User: The target is Tospovirus resistance protein C, from Solanoideae.

Target sequence: MNARLWWRFPNLEELGLNVKVVPEFPLFPIAEVHSHLHFLTLEFSLTELFDSVGWERYCVFPSNLRHLDLATCFLTEEMVLNIARLKKLESLQLSMGFASMRYCWDVTDVEFAALKYLGLFFMQIEEWKASEESFPVLEKLVISGWPGFKEIKEIPPSFADILTLRRIELFDCMESLGVSAMNIKREIEENTGCDSLQVVIEK

Starting binder: MDREEEEIVKRLERFAEGFDRRDEDVRALRRTARPYFMVSDLIREVEESDGDDDDEKELRKLKKMRKALFRSILRFARRLQ

This is the structural model for those sequences.
Amino acid sequence: MNARLWWRFPNLEELGLNVKVVPEFPLFPIAEVHSHLHFLTLEFSLTELFDSVGWERYCVFPSNLRHLDLATCFLTEEMVLNIARLKKLESLQLSMGFASMRYCWDVTDVEFAALKYLGLFFMQIEEWKASEESFPVLEKLVISGWPGFKEIKEIPPSFADILTLRRIELFDCMESLGVSAMNIKREIEENTGCDSLQVVIEK
Amino acid sequence: MDREEEEIVKRLERFAEGFDRRDEDVRALRRTARPYFMVSDLIREVEESDGDDDDEKELRKLKKMRKALFRSILRFARRLQ
């Protein structure tokens, strides 16, 4: 496995990695070497992550990322903080993510300062907690459901206080999530006088 | 058969290569296609294990998951057109 080959290309702007084994050393040990890296995709092996402890300390990302895609990862407090440190991050997509605490993903005390786009695909979480300070400039939210498994039951009601929010798209989600999105839309209209939030619900 | 769906997903991935990788719909299609093949592999493993009652229940859940993933792949691919 040539896990270190990308270190030879300091001018890379985009990188995709398929991580089949638990990292035993930092993925990006010299962060300034990859100061031009703006787009990162990481895909983890599902079976390896269930048996691993402390692996997320090796997943500290280059600080100039604008886009991050993570597939099949545990959203531990440390991993969430590693992502939140990315002060230029505008786009985050999470696929098949697992919460470590009773299927609850709580980012109430975490801020994704520049995040405009959040995609949550096939997440193994039931409860999502956040404050309006968690996503202060969020513009678009996309959620794809996972019928028959753990599914997000509602969008945090605090999303009605995000002044930049313009679009929510839901694909194959449970009914309560759709009701939650429409309640947020209604609350924004009542509070601002403007029907500024588009909600798309598809099955 | 599962084989036909897998071939369709492969063709859609190749189709998506003609678009900007930073496009949100391209990213969504790619993020959904990977789990589709992982679930397909799990289904084959369960089918090879000489099923009992627990295997049959698990197989039904896996097949529902794969079907949902396939529908999502088709939707994201359609949005690229």

Advisor: All structures and changes in binding here are predictions, not measurements.

User: The first trial is T32E+K61V+R71Y. Binder T32 rests on target F122, K61 lies against target F149, and R71 grazes target D172. Does this compromise binding?

Advisor: Yes, predicted binding is compromised, so the start remains the reference. No reliable pose emerges. A charge beside aromatic F122 may be costly, but the three mutations can't be separated.

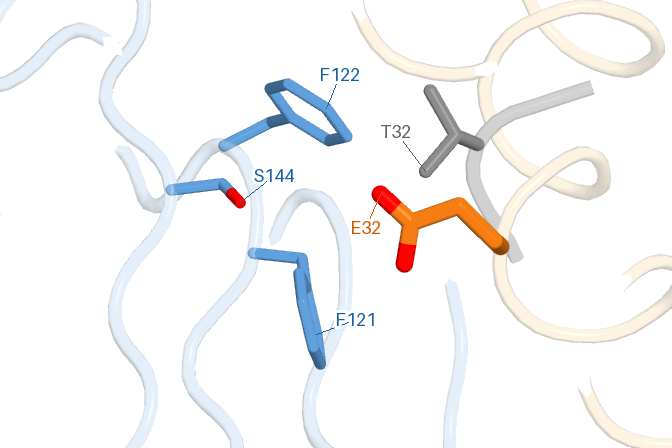
T32E near target F121, F122 and S144, with the old side chain gray, the new one orange and target residues blue. Each close-up shows one of several predicted models, with close polar atoms joined by dashes; the text goes by what most predictions agree on, which may be fewer bonds.

User: Binder P35 touches target M96, L42 has no steady partner, and K61 meets F149. With P35L+L42E+K61I, is binding tightened or loosened?

Advisor: Tightened, by the look of the prediction, making this the reference. L35 and I61 keep those partners, while E42 finds none. Aliphatic side chains plausibly suit both hydrophobic spots, and replacing proline may steady helix 2.

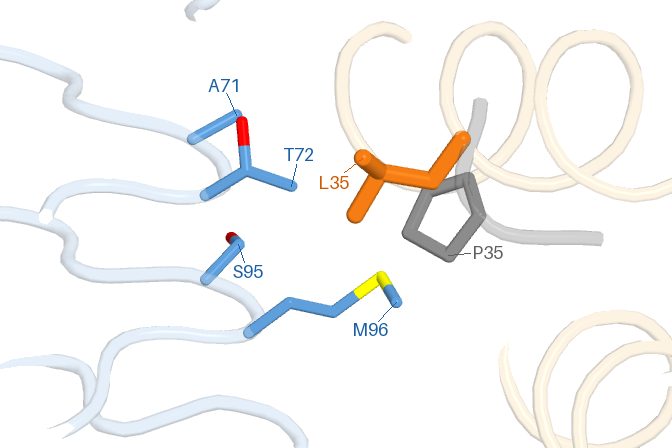
P35L near target S95 and M96.

User: Binder L35 sits on target M96, and L69 on F122. Before I order L35K+L69I, does it hurt binding?

Advisor: Yes, predicted binding suffers badly, with no dependable pose. Lysine brings charge to a hydrophobic contact, making it the likelier culprit.

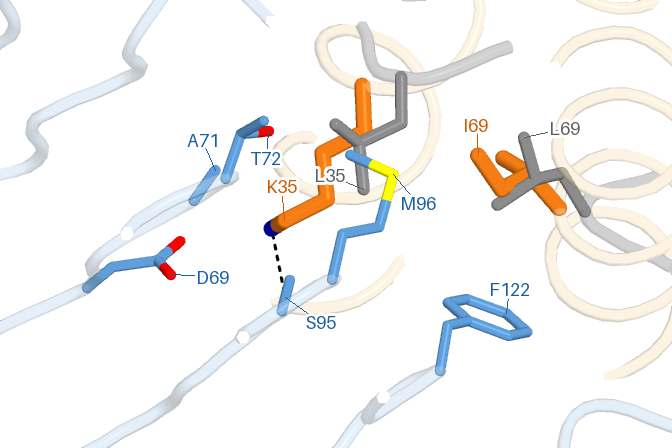
L35K+L69I near target M96 and F122.

User: Binder R31 pairs with target E43 and touches T41 and A71, while L35 contacts M96. Does R31P+L35I outperform the reference?

Advisor: No, they are predicted to perform alike, so the reference stays. Both new residues touch target S95, and I35 retains M96. The added packing may offset the lost salt bridge.

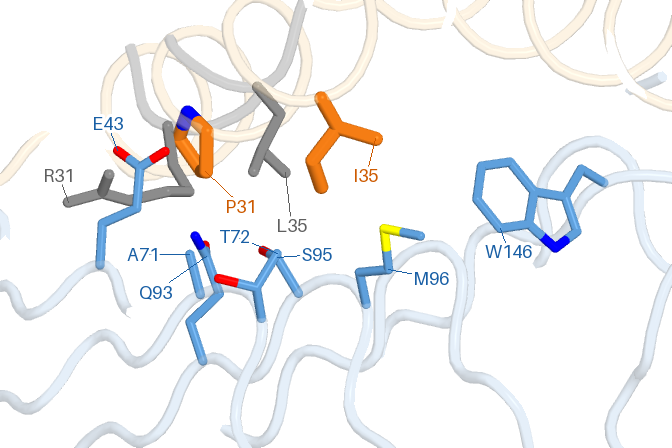
R31P+L35I near target E43, S95 and M96.

User: Binder E24 touches target Y117 and hydrogen-bonds to Q93 through backbone. I61 meets F149, and M65 both W146 and F149. Describe how E24F+I61L+M65K binds.

Advisor: About as the reference does in the model, so it isn't kept. F24 adds target L118, F121 and V142, while L61 and K65 keep their partners. Binder M38 loses target L46, so gains and losses may cancel.

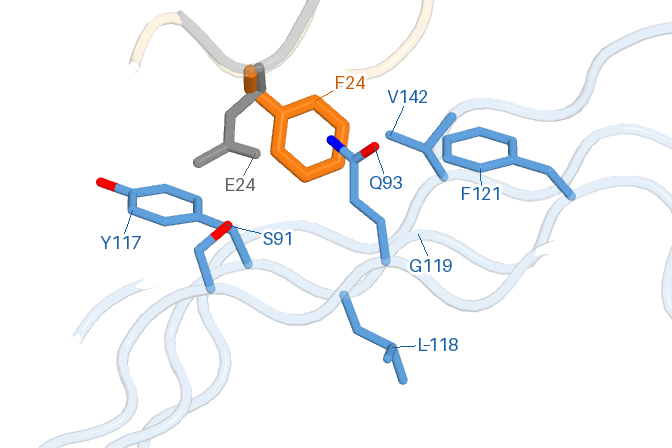
E24F near target Y117, L118, F121 and V142.

User: Binder R71 forms a salt bridge with target D172, and R75 lies on F171. Does R71K+R75L improve complementarity?

Advisor: Yes, predicted binding improves greatly, and this becomes the reference. K71 keeps the bridge and also nestles against D172, while L75 meets target K203. Lysine may fit better, though these modest changes hardly explain so large a gain.

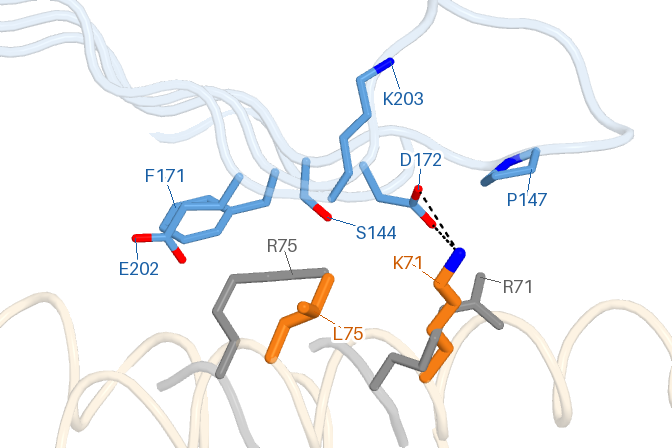
R71K+R75L near target F171, D172 and K203.

User: Binder R34 pairs with target E43, and V39 brushes L46 and M96. Tell me if R34I+V39T compromises binding.

Advisor: Yes, the model has it weakening. I34 touches E43 but can't pair with its charge, and T39 has no lasting contact. Binder E24 also loses its bridge to target K140. Fewer charge pairs may explain the drop.

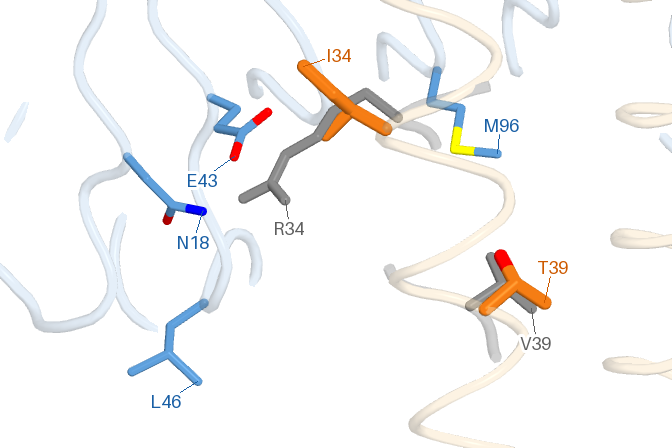
R34I+V39T near target E43, L46 and M96.

User: Binder E24 touches target Y117 and pairs with K140. E42 skims L46 and T47, and R78 skims K203. Does E24D+E42V+R78E tighten or loosen binding?

Advisor: It loosens it greatly, by prediction. D24 trades K140 for hydrogen bonds with target S91 and Q93, V42 rests on L46, and E78 has no steady partner. Aspartate may be too short to reach K140, though the blame isn't isolated.

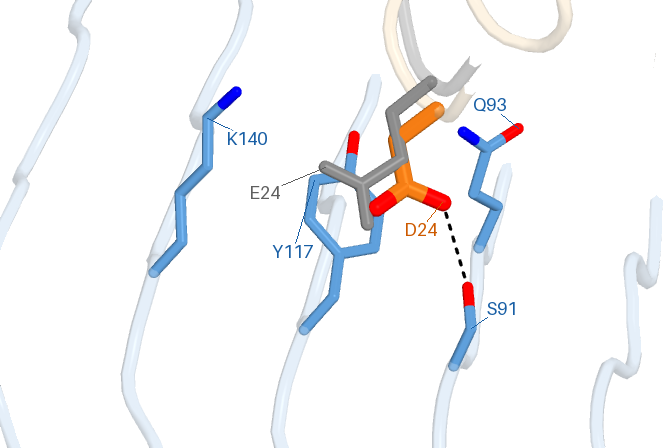
E24D near target S91, Q93, Y117 and K140.

User: Binder E24 and E42 sit as before. R79 lies on target F171 and pairs with E169 and E202, near positive K140 and R167. Would E24K+E42N+R79S hurt binding?

Advisor: Yes, it is expected to suffer badly. K24 keeps Y117, S79 keeps F171, and N42 stays peripheral. The salt bridges at binder 24 and 79 vanish, a likely cause.

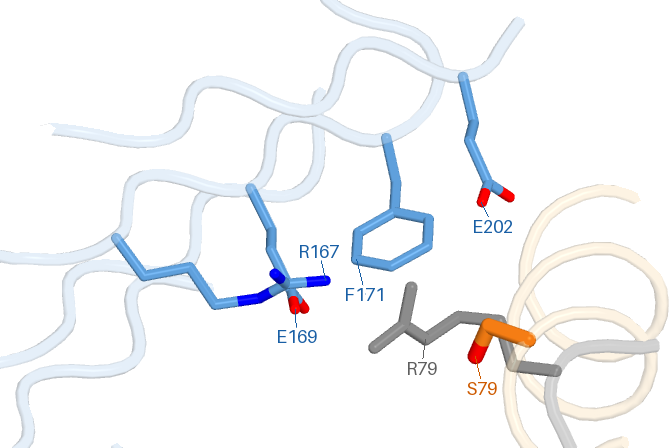
R79S near target R167, E169, F171 and E202.

User: Binder T32 and L69 both lean on target F122. Does T32S+L69M beat the reference?

Advisor: No, it underperforms in the prediction. M69 keeps F122 and adds target M96, but S32 only grazes the ring. Losing threonine's methyl group probably thins the packing.

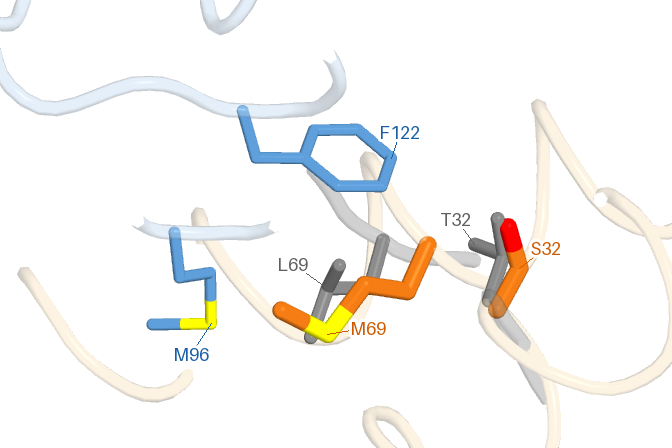
T32S+L69M near target M96 and F122.

User: Binder L75 contacts target K203, which R78 brushes, and E42 skims L46 and T47. How does E42K+L75I+R78Y compare?

Advisor: It is predicted to bind far more weakly. I75 shifts to target F171, K42 grazes T47, and Y78 holds no contact. These small differences leave the drop unexplained.

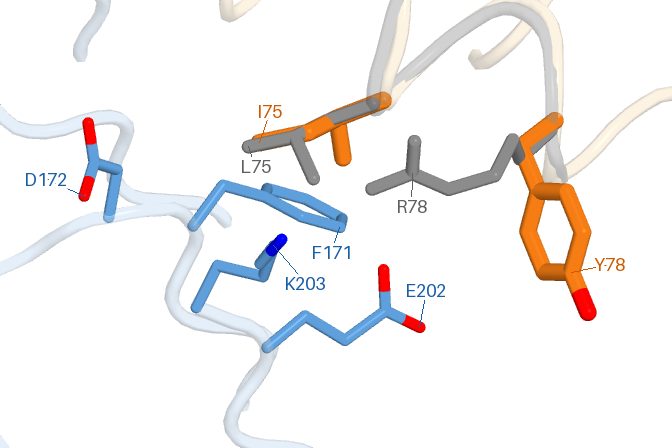
L75I+R78Y near target F171, D172 and K203.

User: Binder T32 rests on target F122, and A68 hardly reaches W146. Does T32F+A68Q improve the fit?

Advisor: Yes, modelled binding improves, giving a new reference. F32 covers target F121 and F122. Q68 reaches F122, W146 and P147 and hydrogen-bonds to D172. Both larger residues plausibly fill space around the aromatic patch.

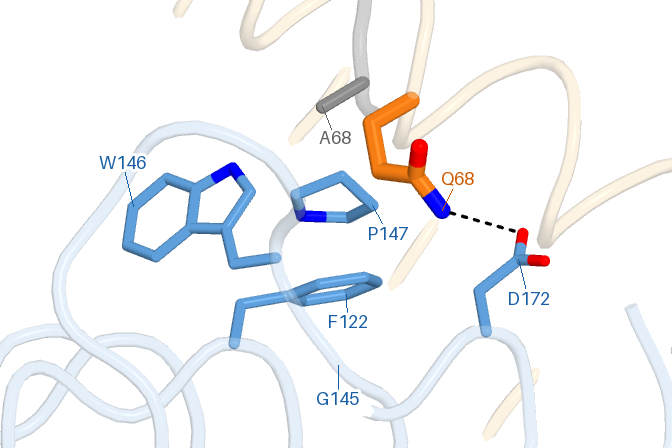
A68Q near target F122, W146, P147 and D172.

User: Binder A28 sits on target F121. R31 pairs with E43 and D69, and K71 with D172. Does A28H+R31G+K71H compromise binding?

Advisor: Yes, severely in the prediction, which yields no trustworthy pose. Histidine may crowd F121, glycine may loosen helix 2, and two positive charges facing target acids are gone.

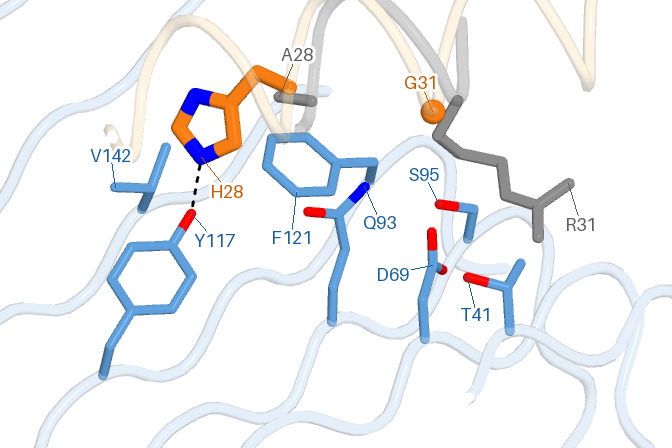
A28H+R31G near target D69, Q93 and F121.

User: Binder E24 touches target Y117, L35 meets M96, and K71 pairs with D172. With E24K+L35Q+K71I, is binding tighter or looser?

Advisor: Much looser, the model suggests, and the pose is uncertain. Each of these positions also changed in an earlier setback. A polar group against M96 and a lost partner for D172 are both plausible causes.

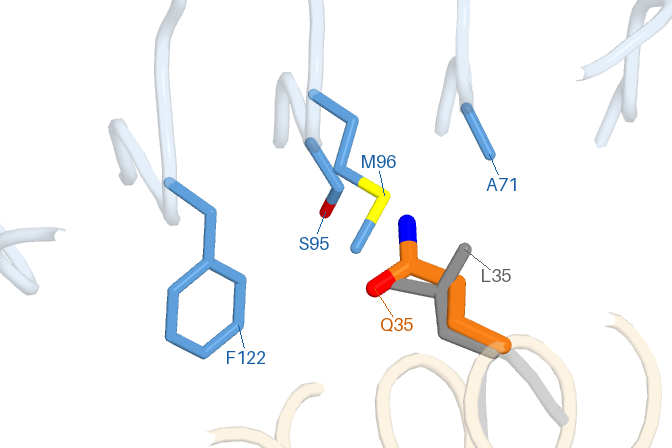
L35Q, laid onto the earlier design's pose, near target M96 and F122.

User: Binder R27 hydrogen-bonds to target H67, L69 touches M96 and F122, and L75 now lies on F171. Before I order R27W+L69I+L75R, does it hurt binding?

Advisor: No, it is predicted to help, and becomes the reference. W27 spreads over the target's strands, including F39, H67, Q93 and Y117, a surface that seems to suit a broad ring. I69 keeps F122, and R75 adds salt bridges to target D172 and E202. No mutation earns sole credit, but tolerating L69I here points toward L35K in their earlier pairing.

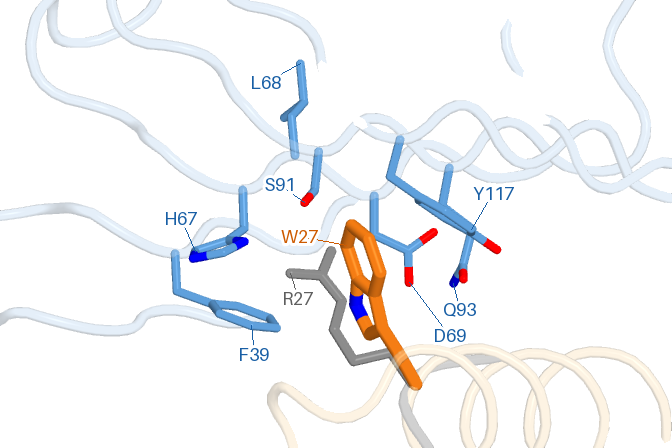
R27W near target F39, H67, Q93 and Y117.

User: Which design is best overall, and what does this target want?

Advisor: This last one, predicted to bind far better than the start. It carries R27W+T32F+P35L+L42E+K61I+A68Q+L69I+R71K, with the original R75 restored.

Final binder: MDREEEEIVKRLERFAEGFDRRDEDVWALRRFARLYFMVSDEIREVEESDGDDDDEKELRILKKMRKQIFKSILRFARRLQ

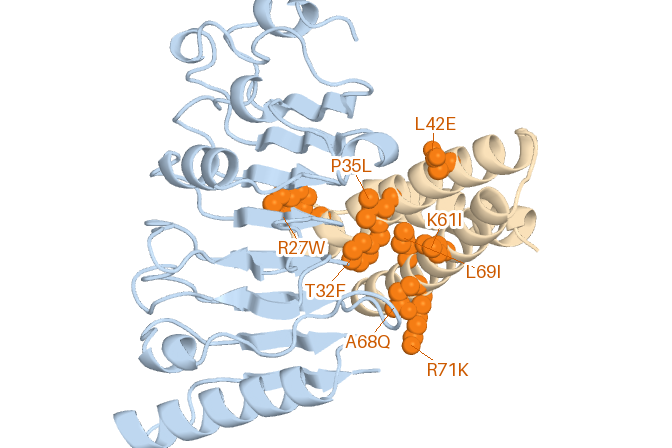
The final complex, with the target pale blue, the binder pale orange and side chains that differ from the start as orange spheres.

The predictions favor a hydrophobic center: binder W27 across the target's strands, F32 on F121 and F122, L35 on M96, I69 on F122, and I61 and M65 by F149. Binder Q68 adds both packing and a hydrogen bond.

Around it, they favor positive residues facing the target's acids: binder R31 and R34 at E43, K71 at D172, R75 at D172 and E202, and R79 at E169. Binder E24 pairs with target K140. Some bridges look negotiable, since designs with F24, P31 or L75 hold up.

They disfavor designs with a charged or smaller residue at binder 32, a polar one at 35, aspartate or lysine at 24, or no positive charge at 34, 71 or 79. Every trial combines mutations, so each single-position preference remains an inference.